The target is the DNA-binding protein HU from Bacteroidota, a small, basic, DNA-binding protein of bacteria. Every structure and every binding effect described here is computed from models, not measured, so read each one as a prediction.

Target sequence: MTKAEIVNEIAKKTGIDKATVLASVEAFMDAIKDSLSKNENVYLRGFGSFVVKTRAQKTARNISKNTTIIIPPHNIPSFKPAKKFMSVVK

The binder is a 65-residue minibinder built around two helices joined by a loop.

Starting design: DEEDIEDIEETLRQLRQLKEKLKNRIRRVEKEGGEDSDGEIKLLRILIIMLTMAEEIFRDMMEEA

Predicted starting complex, target first:
């Protein structure tokens, strides 16, 4: 299922025009991306959570340049399905 | 970073697996039928839509990394 198919299905079910649905879908996704970029989780009751995981500092070796690279602590986005959602999937 | 990409790809794989399980459940509900089947299918389709949006979010973040 693609973004275009999502927009079509939502427009069909709601009667809202496709352009407005597309803008709303894009704004929803952008809001989640922005929150995760600020290290803030997003909780959607009944669906799941977009969460930030912390990675520890690590050292990497650049064999081509024969140098050592230090990768600082940083955050990675992840997803946790809700318990209510998982009961539906079973 | 390659480990970050692999972690996001694992999340995408988990999202796709959840979508397949929901599609399988829709097929079972359609086959069995029942008074509540239309409501359950509607809920399952909403969850598939939300999982598809989640996939796009993680795909975009992987490309921007």
């Amino acid at each position: 299922m693609t973004k275009a198919e999502i927009v079509n299905e939502i427009a069909k079910k709601t009667g809202i025009d496709k352009a407005t649905v597309l803008a709303s879908v894009e704004a929803f996704m952008d809001a989640i991306k922005d929150s995760l970029s600020k290290n803030e989780n997003v909780y959607l009751r009944g669906f799941g959570s977009f969460v930030v995981k912390t990675r520890a500092q690590k050292t990497a070796r650049n064999i081509s340049k024969n140098t050592t690279i230090i990768i600082p602590p940083h955050n990675i986005p992840s997803f946790k399905p809700a318990k209510k959602f998982m009961s539906v999937v079973k | 970073d390659e480990e970050d990409i692999e972690d996001i790809e694992e999340t995408l794989r988990q999202l796709r697996q959840l979508k397949e399980k929901l599609k399988n459940r829709i097929r079972r509900v359609e086959k069995e039928g029942g008074e509540d089947s239309d409501g359950e299918i509607k809920l399952l389709r909403i969850l598939i839509i939300m999982l598809t949006m989640a996939e796009e979010i993680f795909r975009d973040m992987m490309e921007e990394a």

In the starting model, helix 1 of the binder lies against the target's strands and its C-terminal end. Its acidic beginning faces basic residues: binder D1 and E3 pair with target K58, and D7 pairs with R55. Further along, binder I8, L15, L18 and L22 form a greasy stripe over target P77, F79, P81, F85, M86 and V89. Helix 2 covers a hydrophobic groove between the target's helices and strands. Binder I49 and T52 meet M1 and I6, M53 meets V25, F28 and M29, and M50 and L51 meet F47. A54, I57 and F58 gather around F50, with D60 paired to K33 and M61 set against K33, L36 and P77. This design is the first running best, and each round below is compared with whatever holds that place at the time.

Round 1 makes two substitutions, L15Y in helix 1 and M50L in helix 2. Swapped into the running best, the pair is predicted to impair binding to the target severely, and the running best stays. L15 rests on target F79, and M50 rests on F47. With both changed, the model no longer places the binder with confidence, so the new contacts cannot be read. Tyrosine is bulkier and more polar than leucine, which may not suit the spot by F79, but the pair leaves the blame unassigned.

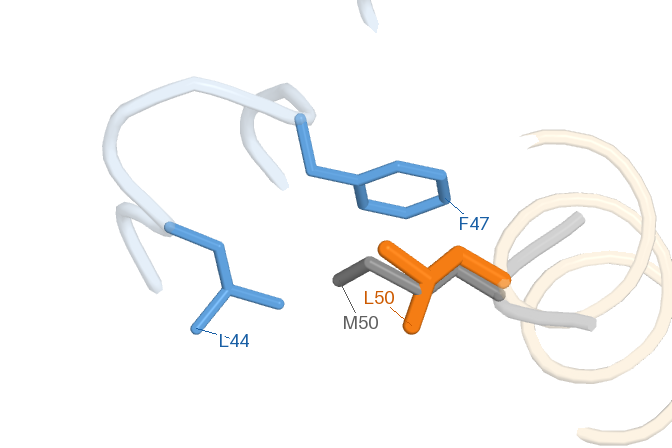
Close-up of M50L beside target residues L44 and F47, with the old side chain in gray, the new one in orange and the target in blue. Dashes in these pictures mark polar contacts in a single prediction; the description keeps to bonds found in a majority of the models.

Round 2 pairs L51M with I57R, both in helix 2. With the running best as the baseline, the pair is predicted to lower affinity for the target by a large margin, and it is not kept. L51 sits between target F47 and F85, while I57 is buried among M29, I32, K33 and F50. No trustworthy placement comes back for either new residue. A plausible reason is that arginine brings a positive charge into a greasy pocket that already holds the target's own K33. L51M is a milder change, but its share is unknown.

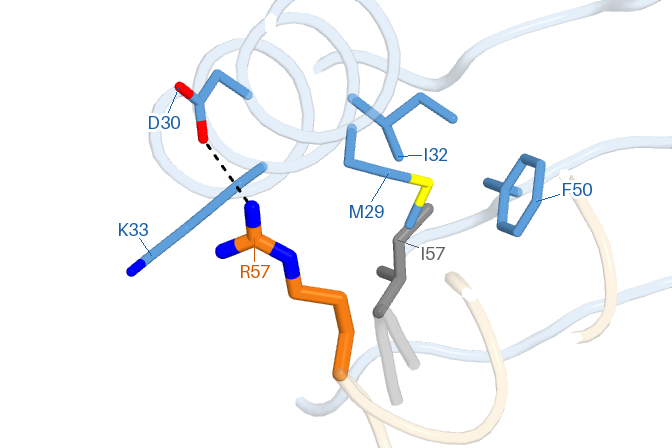
Close-up of I57R with target residues M29, D30, I32, K33 and F50.

Round 3 combines L22F in helix 1 with E56Q in helix 2. For this double mutant, target binding is predicted to be diminished, a plain loss, and the running best stands. L22 touches target F85 and V89, and F22 still touches both. E56 lies along M29, whereas Q56 keeps no lasting contact with the target. The lost contact at position 56 may contribute, and the larger ring at 22 may fit less well, but the round cannot separate them.

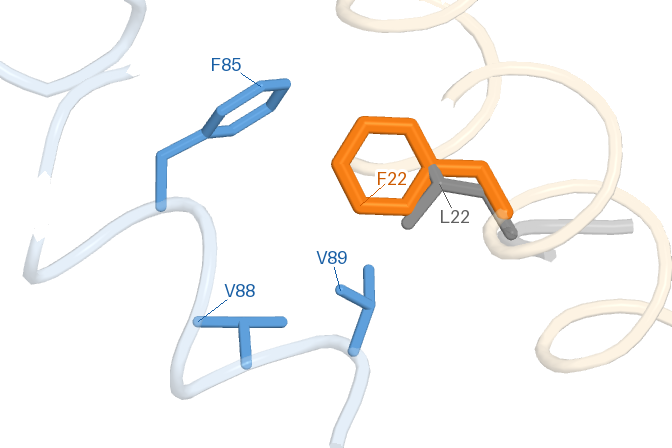
Close-up of L22F with target residues F85, V88 and V89.

Round 4 joins I8V in helix 1 to A54P in helix 2. The combination is predicted to be strongly unfavorable for binding, and the design reverts. I8 covers target P77, and A54 sits close against F50. Neither replacement has a pose that can be relied on. The likelier culprit is proline, which commonly disrupts a helix when placed inside one, while I8V only trims a little bulk. That remains an inference, since the two are tested together.

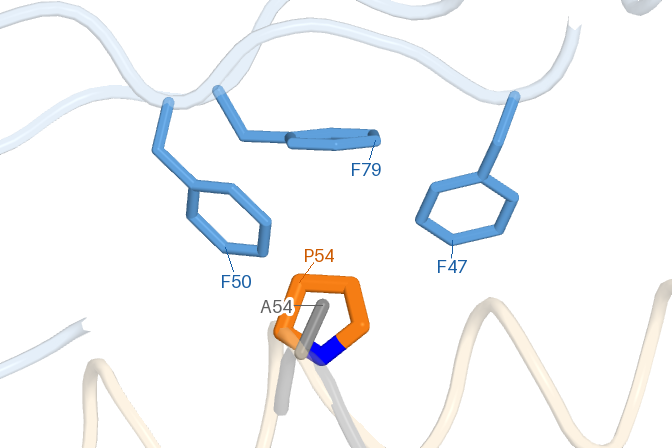
Close-up of A54P with target residues F47, F50 and F79.

Round 5 makes one substitution, F58N, in helix 2. Swapped into the running best, it is predicted to impair binding to the target plainly, and F58 is retained. The phenylalanine reaches four target residues, F50, P77, S78 and F79, making it one of the broadest contacts in the design. The model gives no dependable position for N58. Asparagine is smaller and polar, so it probably cannot replace the hydrophobic surface that the ring offers to this mostly greasy patch.

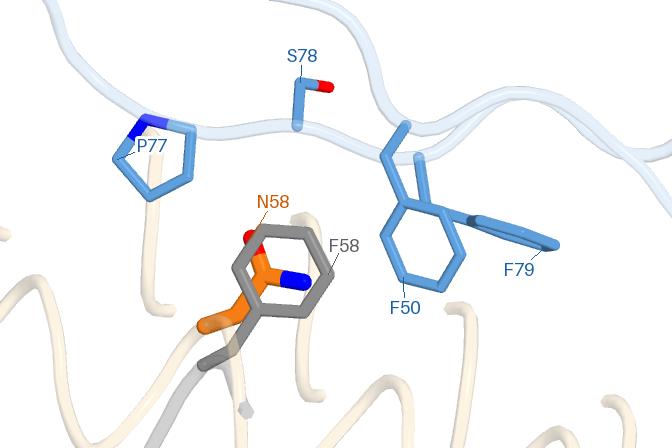
Close-up of F58N with target residues F50, P77, S78 and F79.

Round 6 brings I49M and L51H together in helix 2. Against the running best as the baseline, the pair is predicted to lower affinity for the target sharply, and neither change is carried forward. I49 lies over target M1, I6 and E9, and L51 over F47 and F85. Once again the modelled placement is too uncertain to compare contacts. Histidine is more polar than leucine and may be costly between two phenylalanines; I49M keeps a hydrophobic side chain, though its own effect is hidden here.

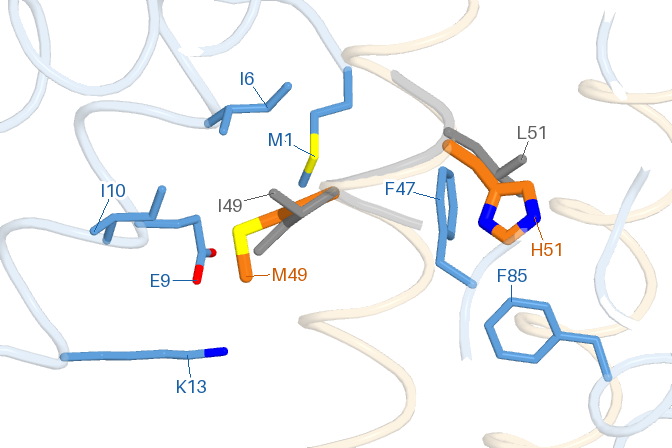
Close-up of I49M and L51H with target residues M1, I6, E9, I10, K13, F47 and F85.

Round 7 substitutes L18V in helix 1 and L47M in helix 2. In this double mutant, target binding is predicted to be greatly diminished, so the running best is unchanged. L18 is a hub, touching target P81, F85, M86 and V89, and L47 meets the same F85 from the other helix. The new side chains are not confidently placed. Valine is shorter than leucine and may fail to reach all four of L18's partners, but L47M could matter as well.

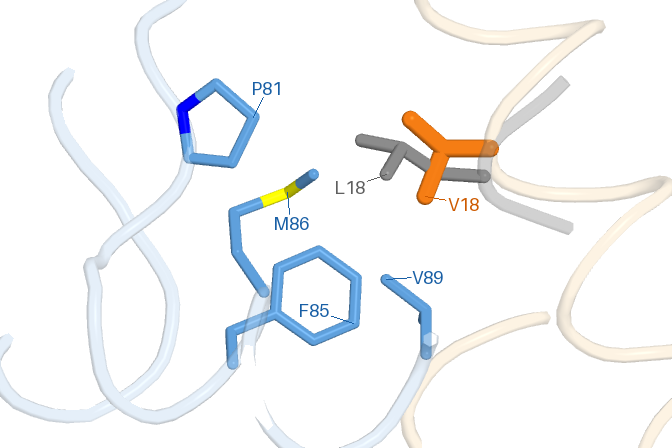
Close-up of L18V with target residues P81, F85, M86 and V89.

Round 8 tries R28Y near the end of helix 1 with M61F near the end of helix 2. The pair is predicted to be neutral for binding, and the running best stays in place. Position 28 has no lasting target contact before or after. At 61, phenylalanine covers the same K33, L36 and P77 as methionine did. Elsewhere, D1 loses its salt bridge to K58, I8 leaves P77, and binder R45 comes near target K13, a like charge. Keeping the hydrophobic cover at 61 may offset those small losses.

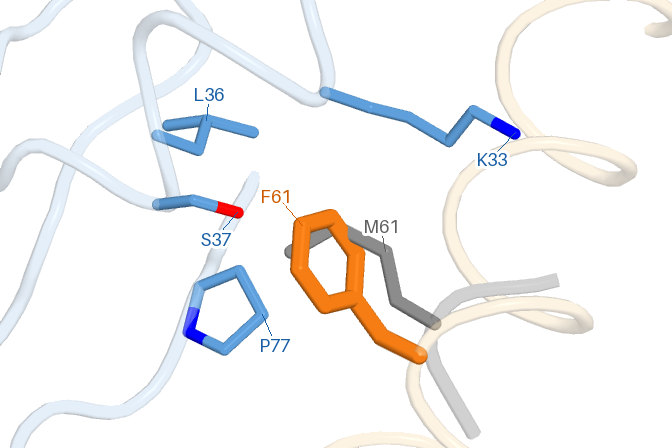
Close-up of M61F with target residues K33, L36, S37 and P77.

Round 9 couples K21V in helix 1 with A54Y in helix 2. Swapped into the running best, the pair is predicted to impair binding to the target heavily, and it is dropped. K21 lies along target V89, and A54 fits against F50. The model offers no reliable pose for the changed binder. Tyrosine is far larger than alanine, so crowding beside F50 is a reasonable suspicion, although K21V is not ruled out.

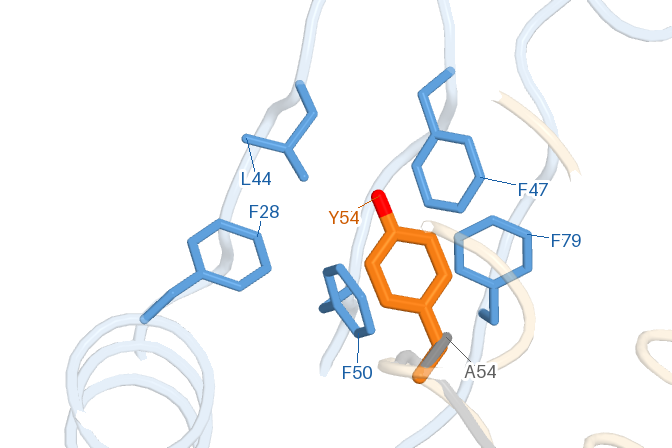
Close-up of A54Y, laid onto the earlier design's pose, with target residues F28, L44, F47, F50 and F79.

Round 10 tests M50L in helix 2 on its own. With the running best as the baseline, it is predicted to keep affinity for the target about level, and the methionine stays. Both side chains rest on target F47, and neighboring M53 picks up I6. Leucine and methionine are both hydrophobic and similar in size, which fits the small effect. The result also suggests that M50L alone does not account for the heavy loss in round 1, leaving L15Y, or the combination, as the likelier cause.

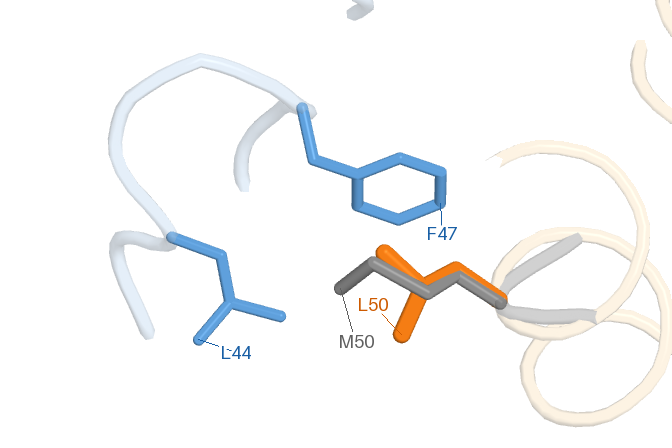
Close-up of M50L, tested alone, with target residues L44 and F47.

Round 11 sets L18N in helix 1 beside M53F in helix 2. For this mutant, target binding is predicted to be plainly diminished, and the running best holds. N18 keeps only a faint touch on F85 where L18 had met P81, F85, M86 and V89. F53, by contrast, keeps V25, F28 and M29 and adds I6. D7 gains I76, while I49 loses E9. The shrunken contact at 18 is the more likely source of the loss, as a small polar side chain suits this greasy patch poorly.

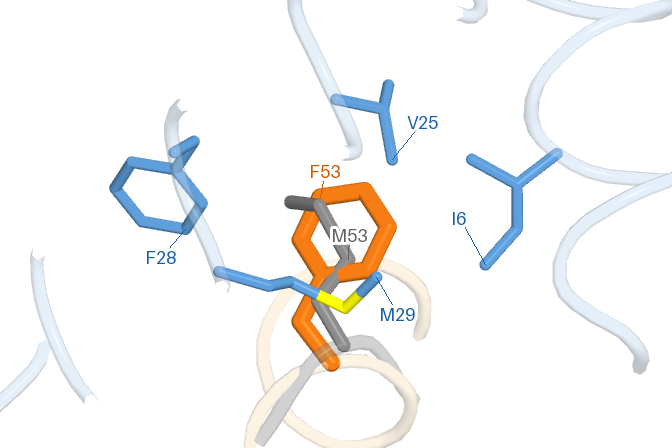
Close-up of M53F with target residues I6, V25, F28 and M29.

Round 12 makes a single substitution, L22T, in helix 1. It is predicted to be favorable for binding, a plain gain, and T22 joins the running best. L22 touches target F85 and V89; T22 keeps only V89, and nearby L18 lets go of V89 too. The contacts do not explain this result: the interface looks slightly thinner, yet the design is ranked higher.

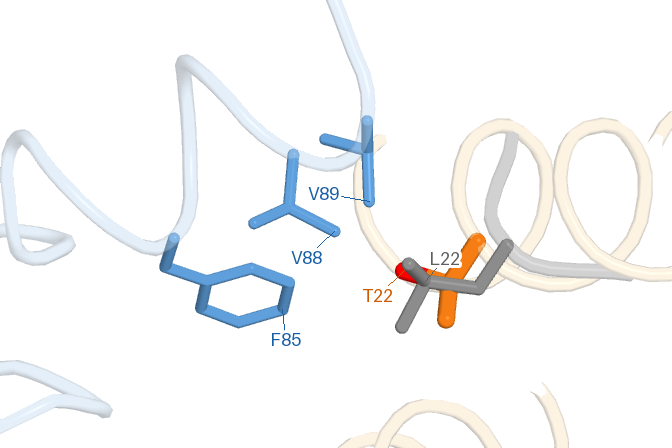
Close-up of L22T with target residues F85, V88 and V89.

Round 13 adds E3M in helix 1 and L51F in helix 2 to the design carrying T22. Swapped into the running best, the pair is predicted to impair binding to the target badly, and it is rejected. E3 forms salt bridges with target R55 and K58, and L51 fills the space by F47 and F85. The modelled pose is not firm enough to show what replaces them. Methionine has no charge with which to answer two basic residues, a probable cost, and the larger ring at 51 may add another.

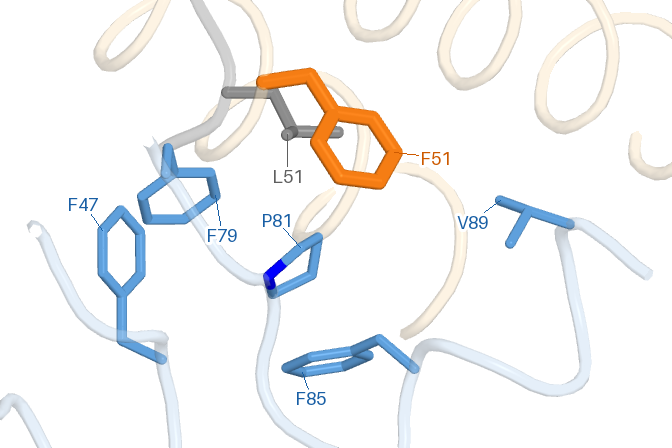
Close-up of L51F with target residues F47, F79, P81, F85 and V89.

Round 14 puts T22S in helix 1 together with M53Y in helix 2. With the running best as the baseline, the pair is predicted to lower affinity for the target plainly, so T22 and M53 remain. S22 grazes F85 and V89, where T22 had a firmer hold on V89. Y53 keeps F28 and M29 and adds I6 and V25. L44 gains V88, while T11 loses S78. Serine lacks threonine's methyl group, which may weaken its grip on V89; the wider contact at 53 does not rescue the pair.

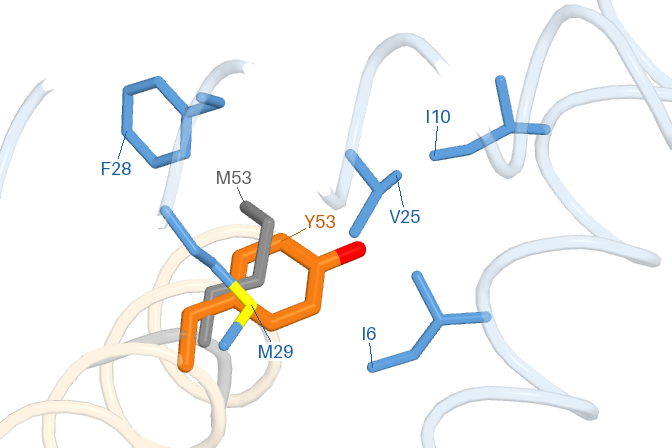
Close-up of M53Y with target residues I6, I10, V25, F28 and M29.

Round 15 introduces R25K in helix 1 and M53L in helix 2. In this double mutant, target binding is predicted to be plainly enhanced, and both substitutions are carried forward. R25 only brushes V88, while K25 settles along V89. M53 touches F28 and M29; L53 gives up M29 but takes in I6 and V25. I49 loses M1. A compact hydrophobic side chain seems to suit the pocket lined by I6, V25 and F28, though K25 may share the credit.

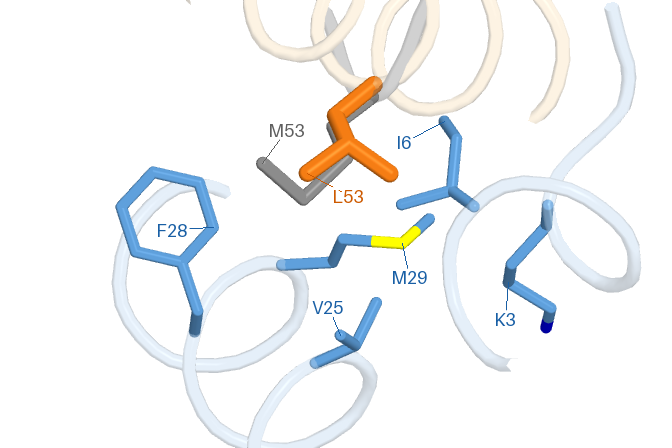
Close-up of M53L with target residues K3, I6, V25, F28 and M29.

Round 16 changes two neighbors in helix 2, I49M and M50L. The pair is predicted to be favorable for binding, again a plain gain, and both enter the running best. I49 now touches only I6, whereas M49 spans M1, I6 and E9. L50 keeps F47 and adds F28, and L53 gains K3. Methionine's longer, flexible side chain may explain the wider reach at 49. M50L alone was level in an earlier background, so I49M may matter more, but this round does not isolate it.

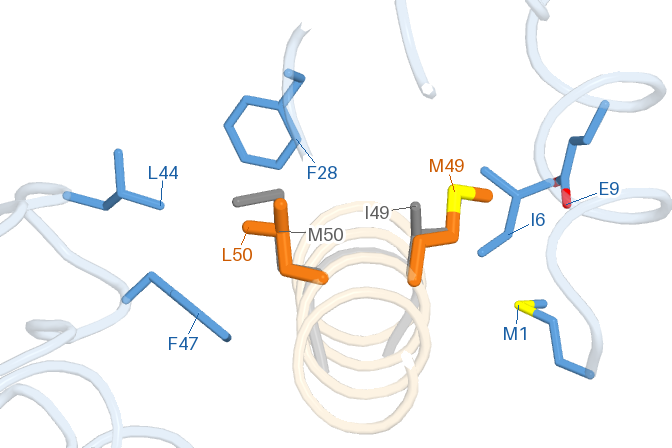
Close-up of I49M and M50L with target residues M1, I6, E9, F28, L44 and F47.

Round 17 substitutes E40K and L44V, both in the early part of helix 2. Swapped into the running best, the pair is predicted to impair binding to the target plainly, and E40 and L44 stay. E40 makes slight contact with V88, and K40 makes none that lasts. L44 lightly touches V88 and V89, and V44 reaches only V88. Valine's shorter side chain fits that small retreat, but such faint contacts explain the loss only in part.

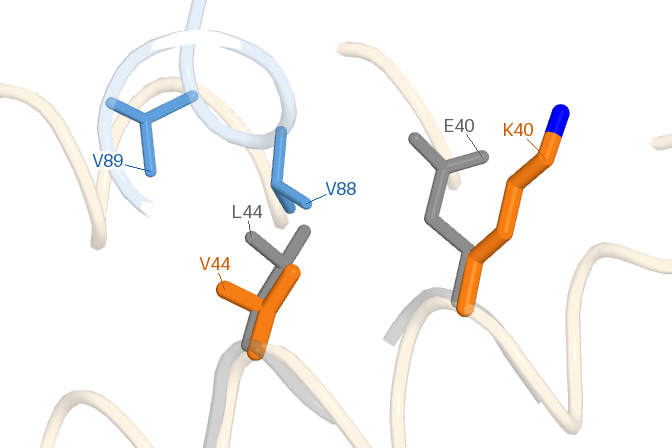
Close-up of L44V and E40K with target residues V88 and V89.

The overall best is therefore the design from round 16, which carries L22T, R25K, I49M, M50L and M53L and is predicted to bind far better than the starting design.

Final design: DEEDIEDIEETLRQLRQLKEKTKNKIRRVEKEGGEDSDGEIKLLRILIMLLTLAEEIFRDMMEEA

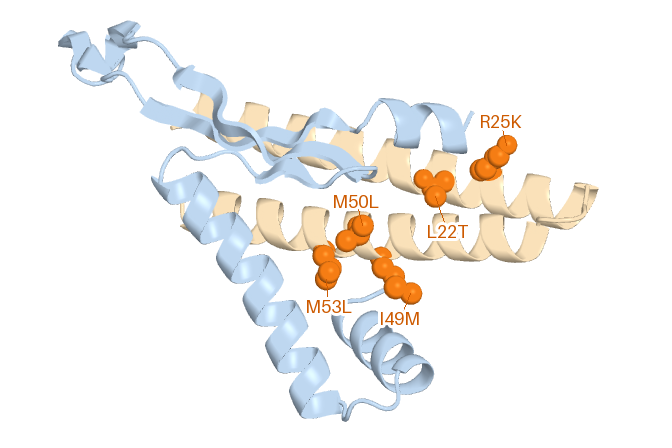
The whole final complex, with the target in pale blue, the binder in pale orange and the side chains that differ from the start as orange spheres.

What the predictions favor against this target is a binder with a greasy core and charged edges. At the center of helix 2, position 58 wants a large aromatic: phenylalanine covers F50, P77, S78 and F79, and asparagine alone costs binding. Position 51 favors leucine between F47 and F85; methionine, histidine and phenylalanine all appear in heavily losing pairs, though never alone. Position 54 favors alanine against F50, with proline and tyrosine both suspect. Position 57 favors isoleucine, and arginine there is best avoided.

Around I6, V25 and F28, the favored set is M49, L50 and L53. Leucine at 50 is level by itself, and aromatics at 53 gain contacts but appear only in losing pairs. In helix 1, L18 should stay a full-sized hydrophobic residue over P81, F85 and M86, since valine and asparagine both come with losses. Position 22 favors threonine on V89, for reasons the contacts leave open; phenylalanine and serine fare worse in pairs. K25 suits the target's C-terminal end, where it also bonds to the backbone of K90, though its gain came alongside L53.

At the edges, acidic side chains suit the basic target: E3 pairs with K58, D7 with R55 and D60 with K33, while R45 answers the acidic E9. Losing the charge at position 3 is a likely risk, though it was tested only alongside L51F. Position 61 is more forgiving, with methionine and phenylalanine giving similar cover. The changes to avoid first are polar or charged residues in the greasy core, proline within a helix, and extra bulk where alanine already fits.